# Nanobody design against a putative Bacteroidota endonuclease

The target was a putative endonuclease from Bacteroidota, possibly a single domain of it.

Target sequence: MYFVYIIFSTSHHRYYIGQTQDFDDRIIRHNSGYEKSTFPYRPWVLKCLITKTSRSEAMLLEKKLKNLNKQRLEMFIEKYGGRDEA

Starting nanobody, numbered sequentially: EVQLVESGGGLVQTGDSLRLSCAASGSDSPFFIMAWFRQAPGKQRELVARVTSGGSTEYADFAKVRFTISRDTAKQTVYLQMSSLRPEDTAVYYCAVLEGLQYYWGQGTQVTVSS

Predicted starting complex, target first:
Amino acid sequence: MYFVYIIFSTSHHRYYIGQTQDFDDRIIRHNSGYEKSTFPYRPWVLKCLITKTSRSEAMLLEKKLKNLNKQRLEMFIEKYGGRDEA
Amino acid sequence: EVQLVESGGGLVQTGDSLRLSCAASGSDSPFFIMAWFRQAPGKQRELVARVTSGGSTEYADFAKVRFTISRDTAKQTVYLQMSSLRPEDTAVYYCAVLEGLQYYWGQGTQVTVSS
């Protein structure tokens, strides 16, 4: 099971897109300072969590999302947040 | 402040069913993730199941067949329907919600399954 997620910094108004096989471990890492790119911008809010059964599908989705501008990323979140399809 | 109140635990026999409930409060909007974890004596806390506000679910391998997670978003309440209970399901079951990318935990409810 592969997780593609989007988090939003409420204080700095920025998005971060990640992929992991262990979502619970990854959120601990974001909070604990092991994720240098996200630690300075806490607190983060989860905006989207999508699961894929294959690594290739998860990688394609992650790449697609990272290439979206803010406005299109927000449209994606509105349409697909919390669902299995993307 | 996030508050979680679990209920529905108890002592049951092998093969019984049990339904856990957890009411969450302390947020003006629905929690994106609500979940159940469990911790047996001498073991680490482990995921049982989670559900998103959009209805997507994830189950641990041991739970996929016998347990069903669901939620009532209007009540901010999450449920765990447990079927065909076995002694190895004996644990403290914890409700959890994700807020600010941190899990908040209930105090836990004991489930004990006797032979």
């Amino acid at each position: 099971m592969y997780f593609v997620y989007i988090i939003f910094s409420t204080s700095h108004h920025r998005y971060y897109i990640g992929q992991t096989q262990d979502f619970d471990d990854r959120i601990i890492r974001h909070n604990s300072g092991y994720e240098k790119s996200t630690f300075p911008y806490r607190p983060w809010v989860l905006k989207c969590l999508i699961t894929k059964t294959s690594r290739s599908e998860a990688m394609l989705l992650e790449k697609k999302l990272k290439n979206l501008n803010k406005q299109r990323l927000e449209m994606f979140i509105e349409k697909y947040g919390g669902r299995d399809e993307a | 402040e996030v508050q979680l109140v679990e209920s529905g635990g108890g002592l049951v026999q092998t093969g019984d069913s049990l339904r856990l409930s957890c009411a969450a409060s302390g947020s003006d909007s629905p929690f994106f993730i609500m979940a159940w974890f469990r911790q047996a004596p001498g073991k680490q806390r482990e995921l049982v199941a989670r559900v998103t506000s959009g209805g997507s679910t994830e189950y641990a391998d041991f739970a996929k067949v016998r347990f069903t997670i669901s939620r009532d978003t209007a009540k901010q309440t999450v449920y765990l329907q447990m079927s065909s209970l076995r002694p190895e399901d004996t644990a403290v079951y914890y409700c959890a919600v994700l807020e600010g990318l941190q899990y908040y935990w209930g105090q836990g409810t004991q489930v004990t399954v006797s032979s």

All structures and outcomes here were computational predictions, untested by experiment.

## 1. Positions 56 and 58

Two CDR2 mutations came together: S to G at position 56 and E to Q at position 58. S56 had rested against target R83 and hydrogen-bonded to D84, while E58 lay against target F3.

The result was a predicted gain, and both were carried forward. G56 only grazed target D84, and Q58 kept the F3 contact. A neutral amide may have suited that aromatic neighbour better than a charge, but neither mutation was tested alone.

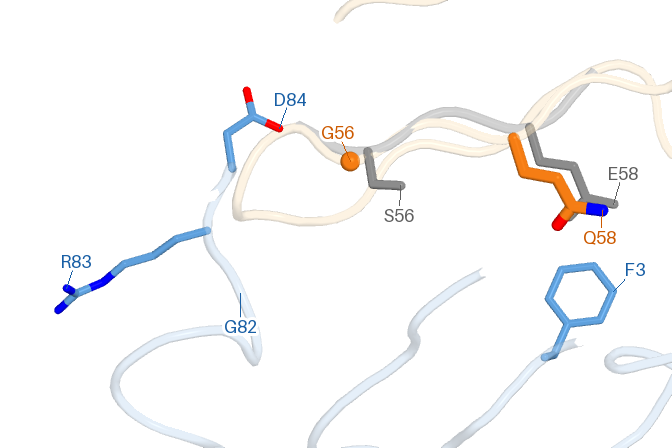
S56G and E58Q near target F3, R83 and D84, with old side chains gray, new ones orange and target residues blue. The close-ups each come from a single predicted structure, whose polar contacts are dashed; the text goes by what most predictions agree on, which may be fewer bonds.

## 2. Position 32

F became H at position 32 in CDR1. The phenyl ring had lain across target strand residues L46, K47 and C48 and loop residues G81 and G82.

This variant gave a predicted loss. H32 made only a hydrogen bond to the target L46 backbone, probably a poor trade for broad nonpolar packing.

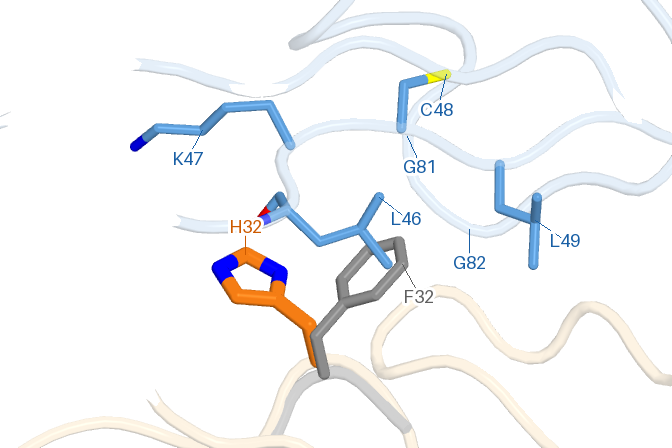
F32H beside target L46 to L49, G81 and G82.

## 3. Position 50

R, which formed a salt bridge with target helix residue D24, was changed to K at position 50 in CDR2.

A large predicted loss followed, and the complex could not be modelled reliably. Positive charge alone was apparently insufficient; arginine's reach and forked hydrogen-bonding group may have mattered.

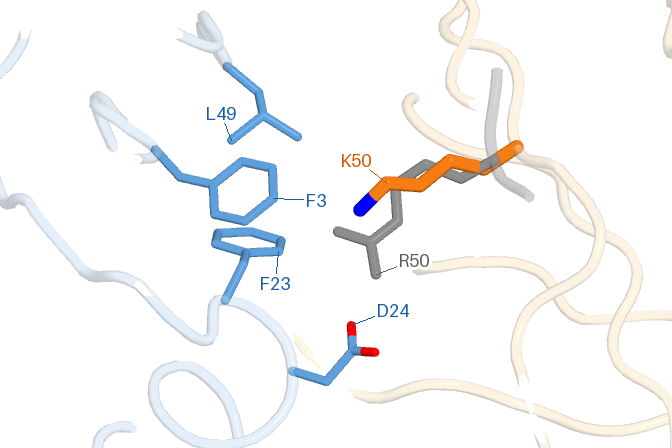
R50K with target F3, F23, D24 and L49.

## 4. Position 58

The mutation was Q to F at position 58, where the glutamine sat against target F3.

It brought a predicted loss. F58 still met target F3 and also reached M1, so the contacts did not explain the decline.

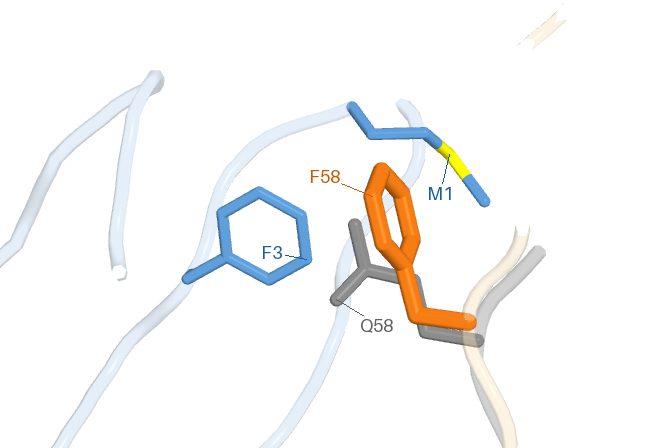
Q58F next to target M1 and F3.

## 5. Position 101

L was replaced by V at position 101 in CDR3. The leucine had nestled among target I7, I27, W44 and L46.

The predicted loss was large. V101 touched target I27, N31 and W44 and made a backbone hydrogen bond with W44, but missed I7 and L46. Valine was probably too short to fill this hydrophobic pocket.

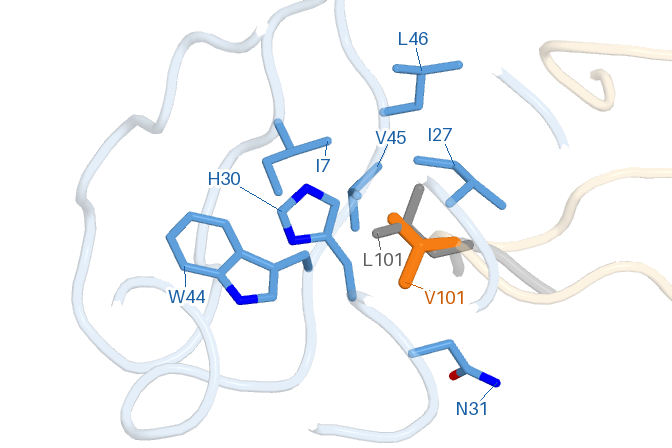
L101V among target I7, I27, W44 and L46.

## 6. Position 55

G became N at position 55 in CDR2, where it had only brushed target G82 and D84.

The prediction was essentially unchanged, and the mutation was not kept. N55 stayed just as peripheral, apparently finding no partner for its amide.

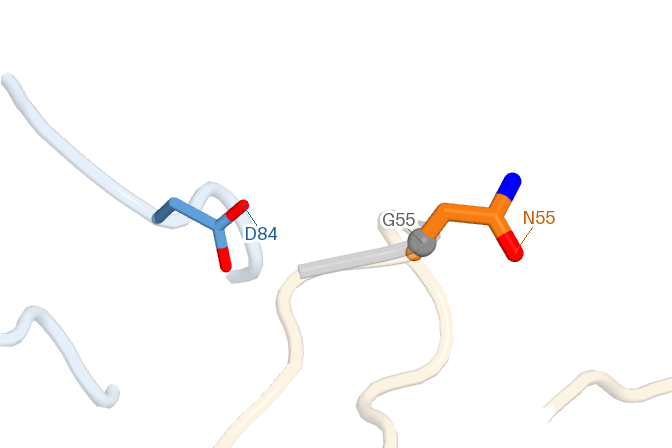
G55N near target D84.

## 7. Positions 54 and 100

This variant changed G to S at both position 54 in CDR2 and position 100 in CDR3. G54 had skimmed target G82, R83 and D84, and G100 had skimmed target N31 and W44.

The predicted outcome was level with the best design so far, which stayed in place. S54 lightly touched target Y80, G81 and G82, while S100 retained the same faint contacts. Neither small side chain seemed to add useful packing.

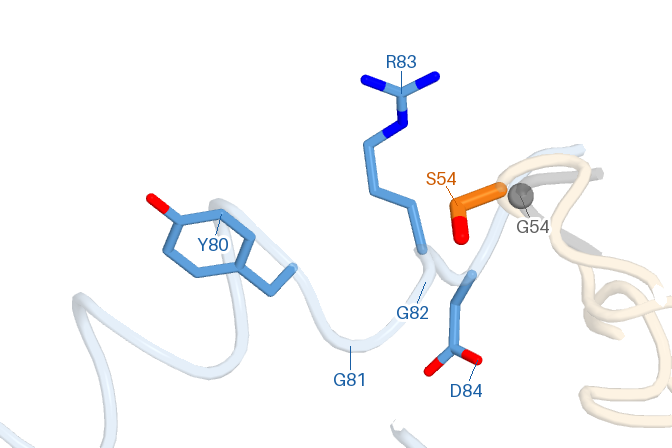
G54S alongside target Y80 to D84.

## 8. Positions 54 and 56

G to L at position 54 was paired with G to Y at position 56. Both glycines had only light contact with the target's C-terminal loop.

Together they produced a predicted loss. L54 packed against target G81 and G82, while Y56 hardly reached Y80. The added bulk may have crowded the loop, though the two effects could not be separated.

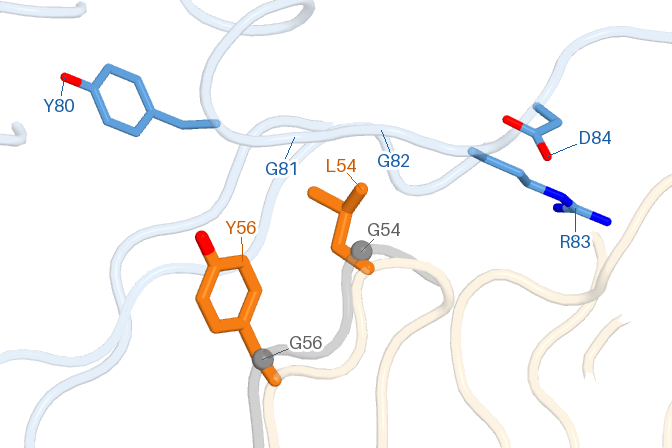
G54L and G56Y by target Y80 to D84.

## 9. Position 54

G was changed to Q at position 54, still at the fringe of target G82, R83 and D84.

This yielded a predicted gain and became the best design so far. Q54 settled against target G82 and the binder shifted, bringing its S27, S29 and P30 to target R83. Binder I33 and L98 lost their packing with target L46, as did binder Q58 with target F3. A long polar side chain plausibly suited the loop's exposed backbone, although the shift made the cause uncertain.

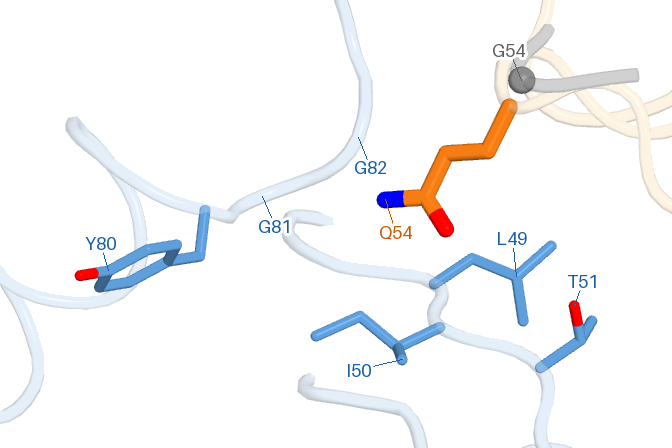
G54Q near target Y80, G81 and G82, with the old binder overlaid on the new pose.

## 10. Position 29

S, now resting on target R83, became E at position 29 in CDR1.

Another predicted gain resulted, and E29 was retained despite having no consistent target contact. The pose moved again. Binder S27 and P30 lost their hydrogen bonds to target R83, and binder F32 exchanged target L49 for G81. Binder I33 regained target L46, and binder T52 hydrogen-bonded to the target G82 backbone. Any benefit was probably indirect.

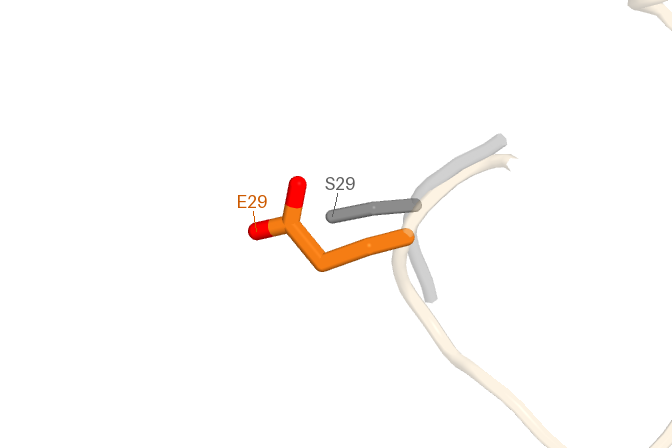
S29E with the old binder overlaid on the new pose and no target residue close enough to draw.

## 11. Position 98

The mutation was L to I at position 98 in CDR3. The leucine had packed against target F23, I27 and L46.

The variant showed a predicted gain and was carried forward. I98 itself only grazed those residues, and binder Y103 lost target I27. However, binder G100 gained a backbone hydrogen bond with target L46, while binder L101 and F32 reached target H30 and L49, respectively. Branching nearer the backbone may have helped CDR3 settle against the target strand.

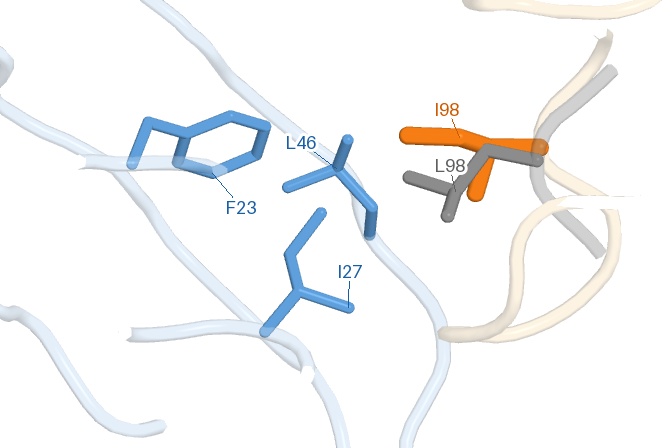
L98I facing target F23, I27 and L46.

## 12. Positions 32 and 103

F to Y at position 32 accompanied Y to N at position 103 in CDR3. F32 had covered target L46 to L49, G81 and G82; Y103 had leaned on and hydrogen-bonded to target D24.

The pair caused a large predicted loss, leaving no dependable model of the complex. The added hydroxyl may have fitted poorly at 32, or asparagine may have fallen short of target D24.

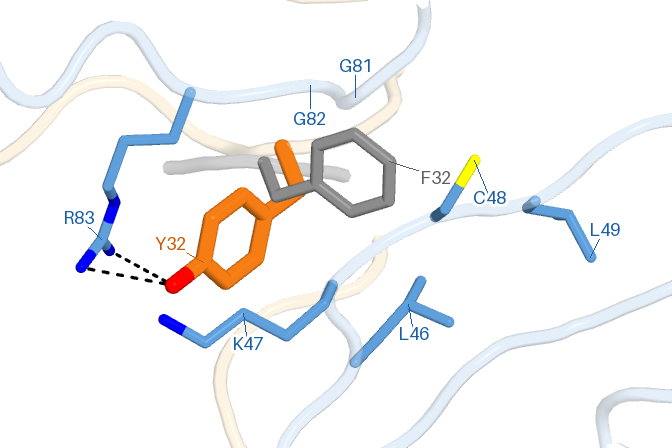
F32Y with target L46 to L49 and G81 to R83.

## 13. Position 33

I, which sat against target L46, was replaced by T at position 33 in CDR1.

The outcome was a large predicted loss. T33 scarcely touched target L46 and L49. Binder R50 picked up target F23, but binder G100 and L101 lost their backbone hydrogen bonds to the target strand, and L101 lost target H30. The smaller, more polar residue probably removed support for CDR3's placement.

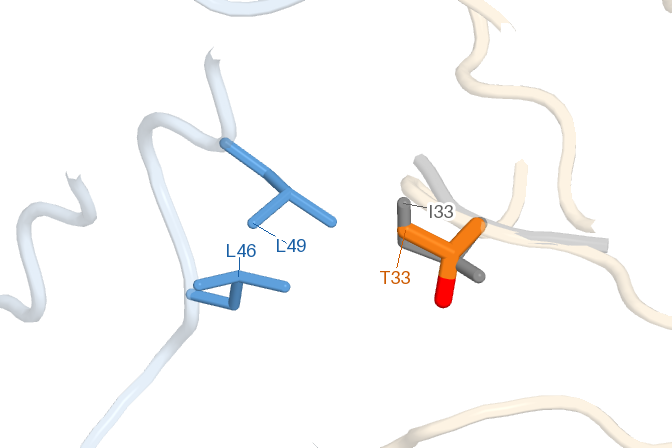
I33T near target L46 and L49.

## 14. Positions 32 and 33

This variant combined F to K at position 32 with I to M at position 33. Both old residues had packed on target L46, with F32 extending along the strand to L49 and over to G81 and G82.

A predicted loss ensued. K32 kept only target L46, K47 and G81, and M33 moved to L49. CDR2 contacts rearranged, with binder T52 losing target G82. Flexible chains may have matched this surface less well than the ring and branched residue.

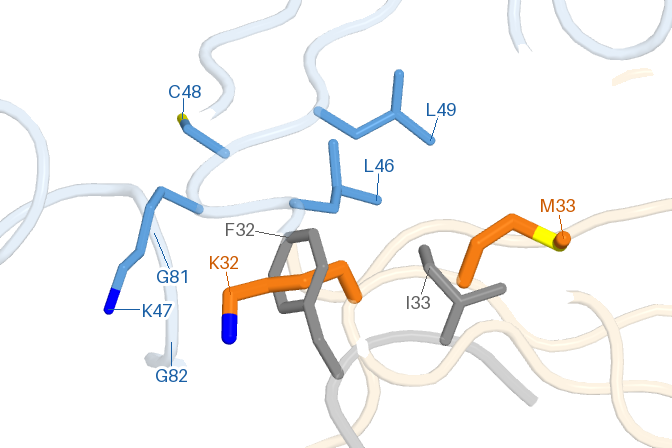
F32K and I33M against target L46 to L49, G81 and G82.

## 15. Position 33

I was changed to Q at position 33, the contact with target L46.

The predicted loss was large, and no reliable binding arrangement emerged. As with threonine, polarity seemed ill suited to this nonpolar contact.

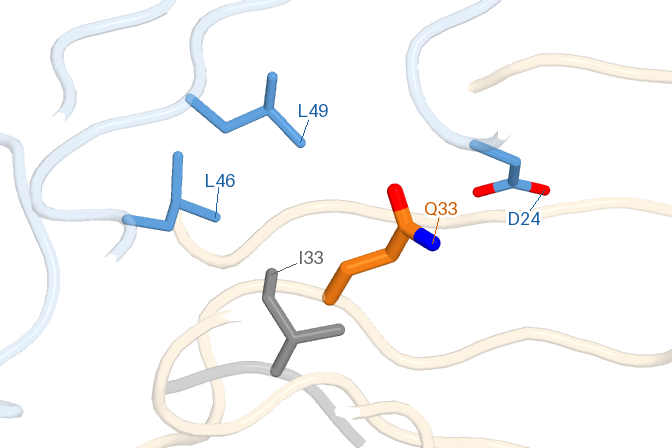
I33Q with target D24, L46 and L49.

## 16. Position 56

G became Y at position 56, this time alone. The glycine now shared a backbone hydrogen bond with target G82.

This led to a large predicted loss. Y56 packed on target G82 and R83 and hydrogen-bonded to R83, but binder T52 lost its hydrogen bond to the target G82 backbone, and binder Q54 lost its bonds to G81 and G82. The ring probably obstructed the close approach of the two loops.

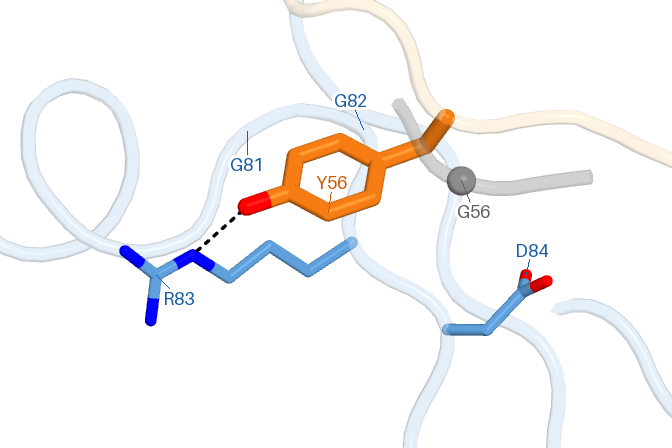
G56Y beside target G81 to D84.

## What the predictions favored

The best design overall was variant 11, a large predicted gain over the start. It carried S29E, G54Q, S56G, E58Q and L98I.

Final sequence: EVQLVESGGGLVQTGDSLRLSCAASGSDEPFFIMAWFRQAPGKQRELVARVTSQGGTQYADFAKVRFTISRDTAKQTVYLQMSSLRPEDTAVYYCAVIEGLQYYWGQGTQVTVSS

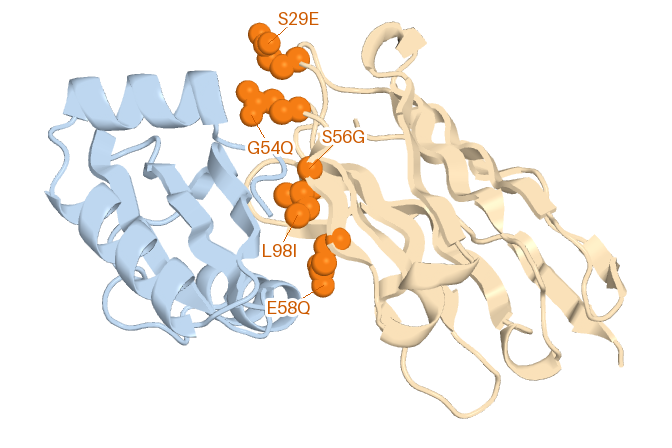
The final complex, with the target pale blue, the binder pale orange and side chains differing from the start as orange spheres.

The predictions favored nonpolar packing along target W44 to L49: a phenyl ring at binder position 32, isoleucine at 33 and leucine at 101, which also reached target I7, I27 and H30. Isoleucine at 98 accompanied backbone pairing between CDR3 and this strand. At target D24, they favored binder R50, with Y103 as a second partner, though 103 was never varied alone.

The target's C-terminal loop was best matched by backbone hydrogen bonds from binder T52, Q54 and G56, with Q54 reaching target E78 and G81 to R83. Binder E29 appeared to help indirectly.

The predictions argued against polar replacements at binder positions 32 and 33, lysine at 50, a shorter side chain at 101, and the aromatic residues tried at 56 and 58, even when these added contacts.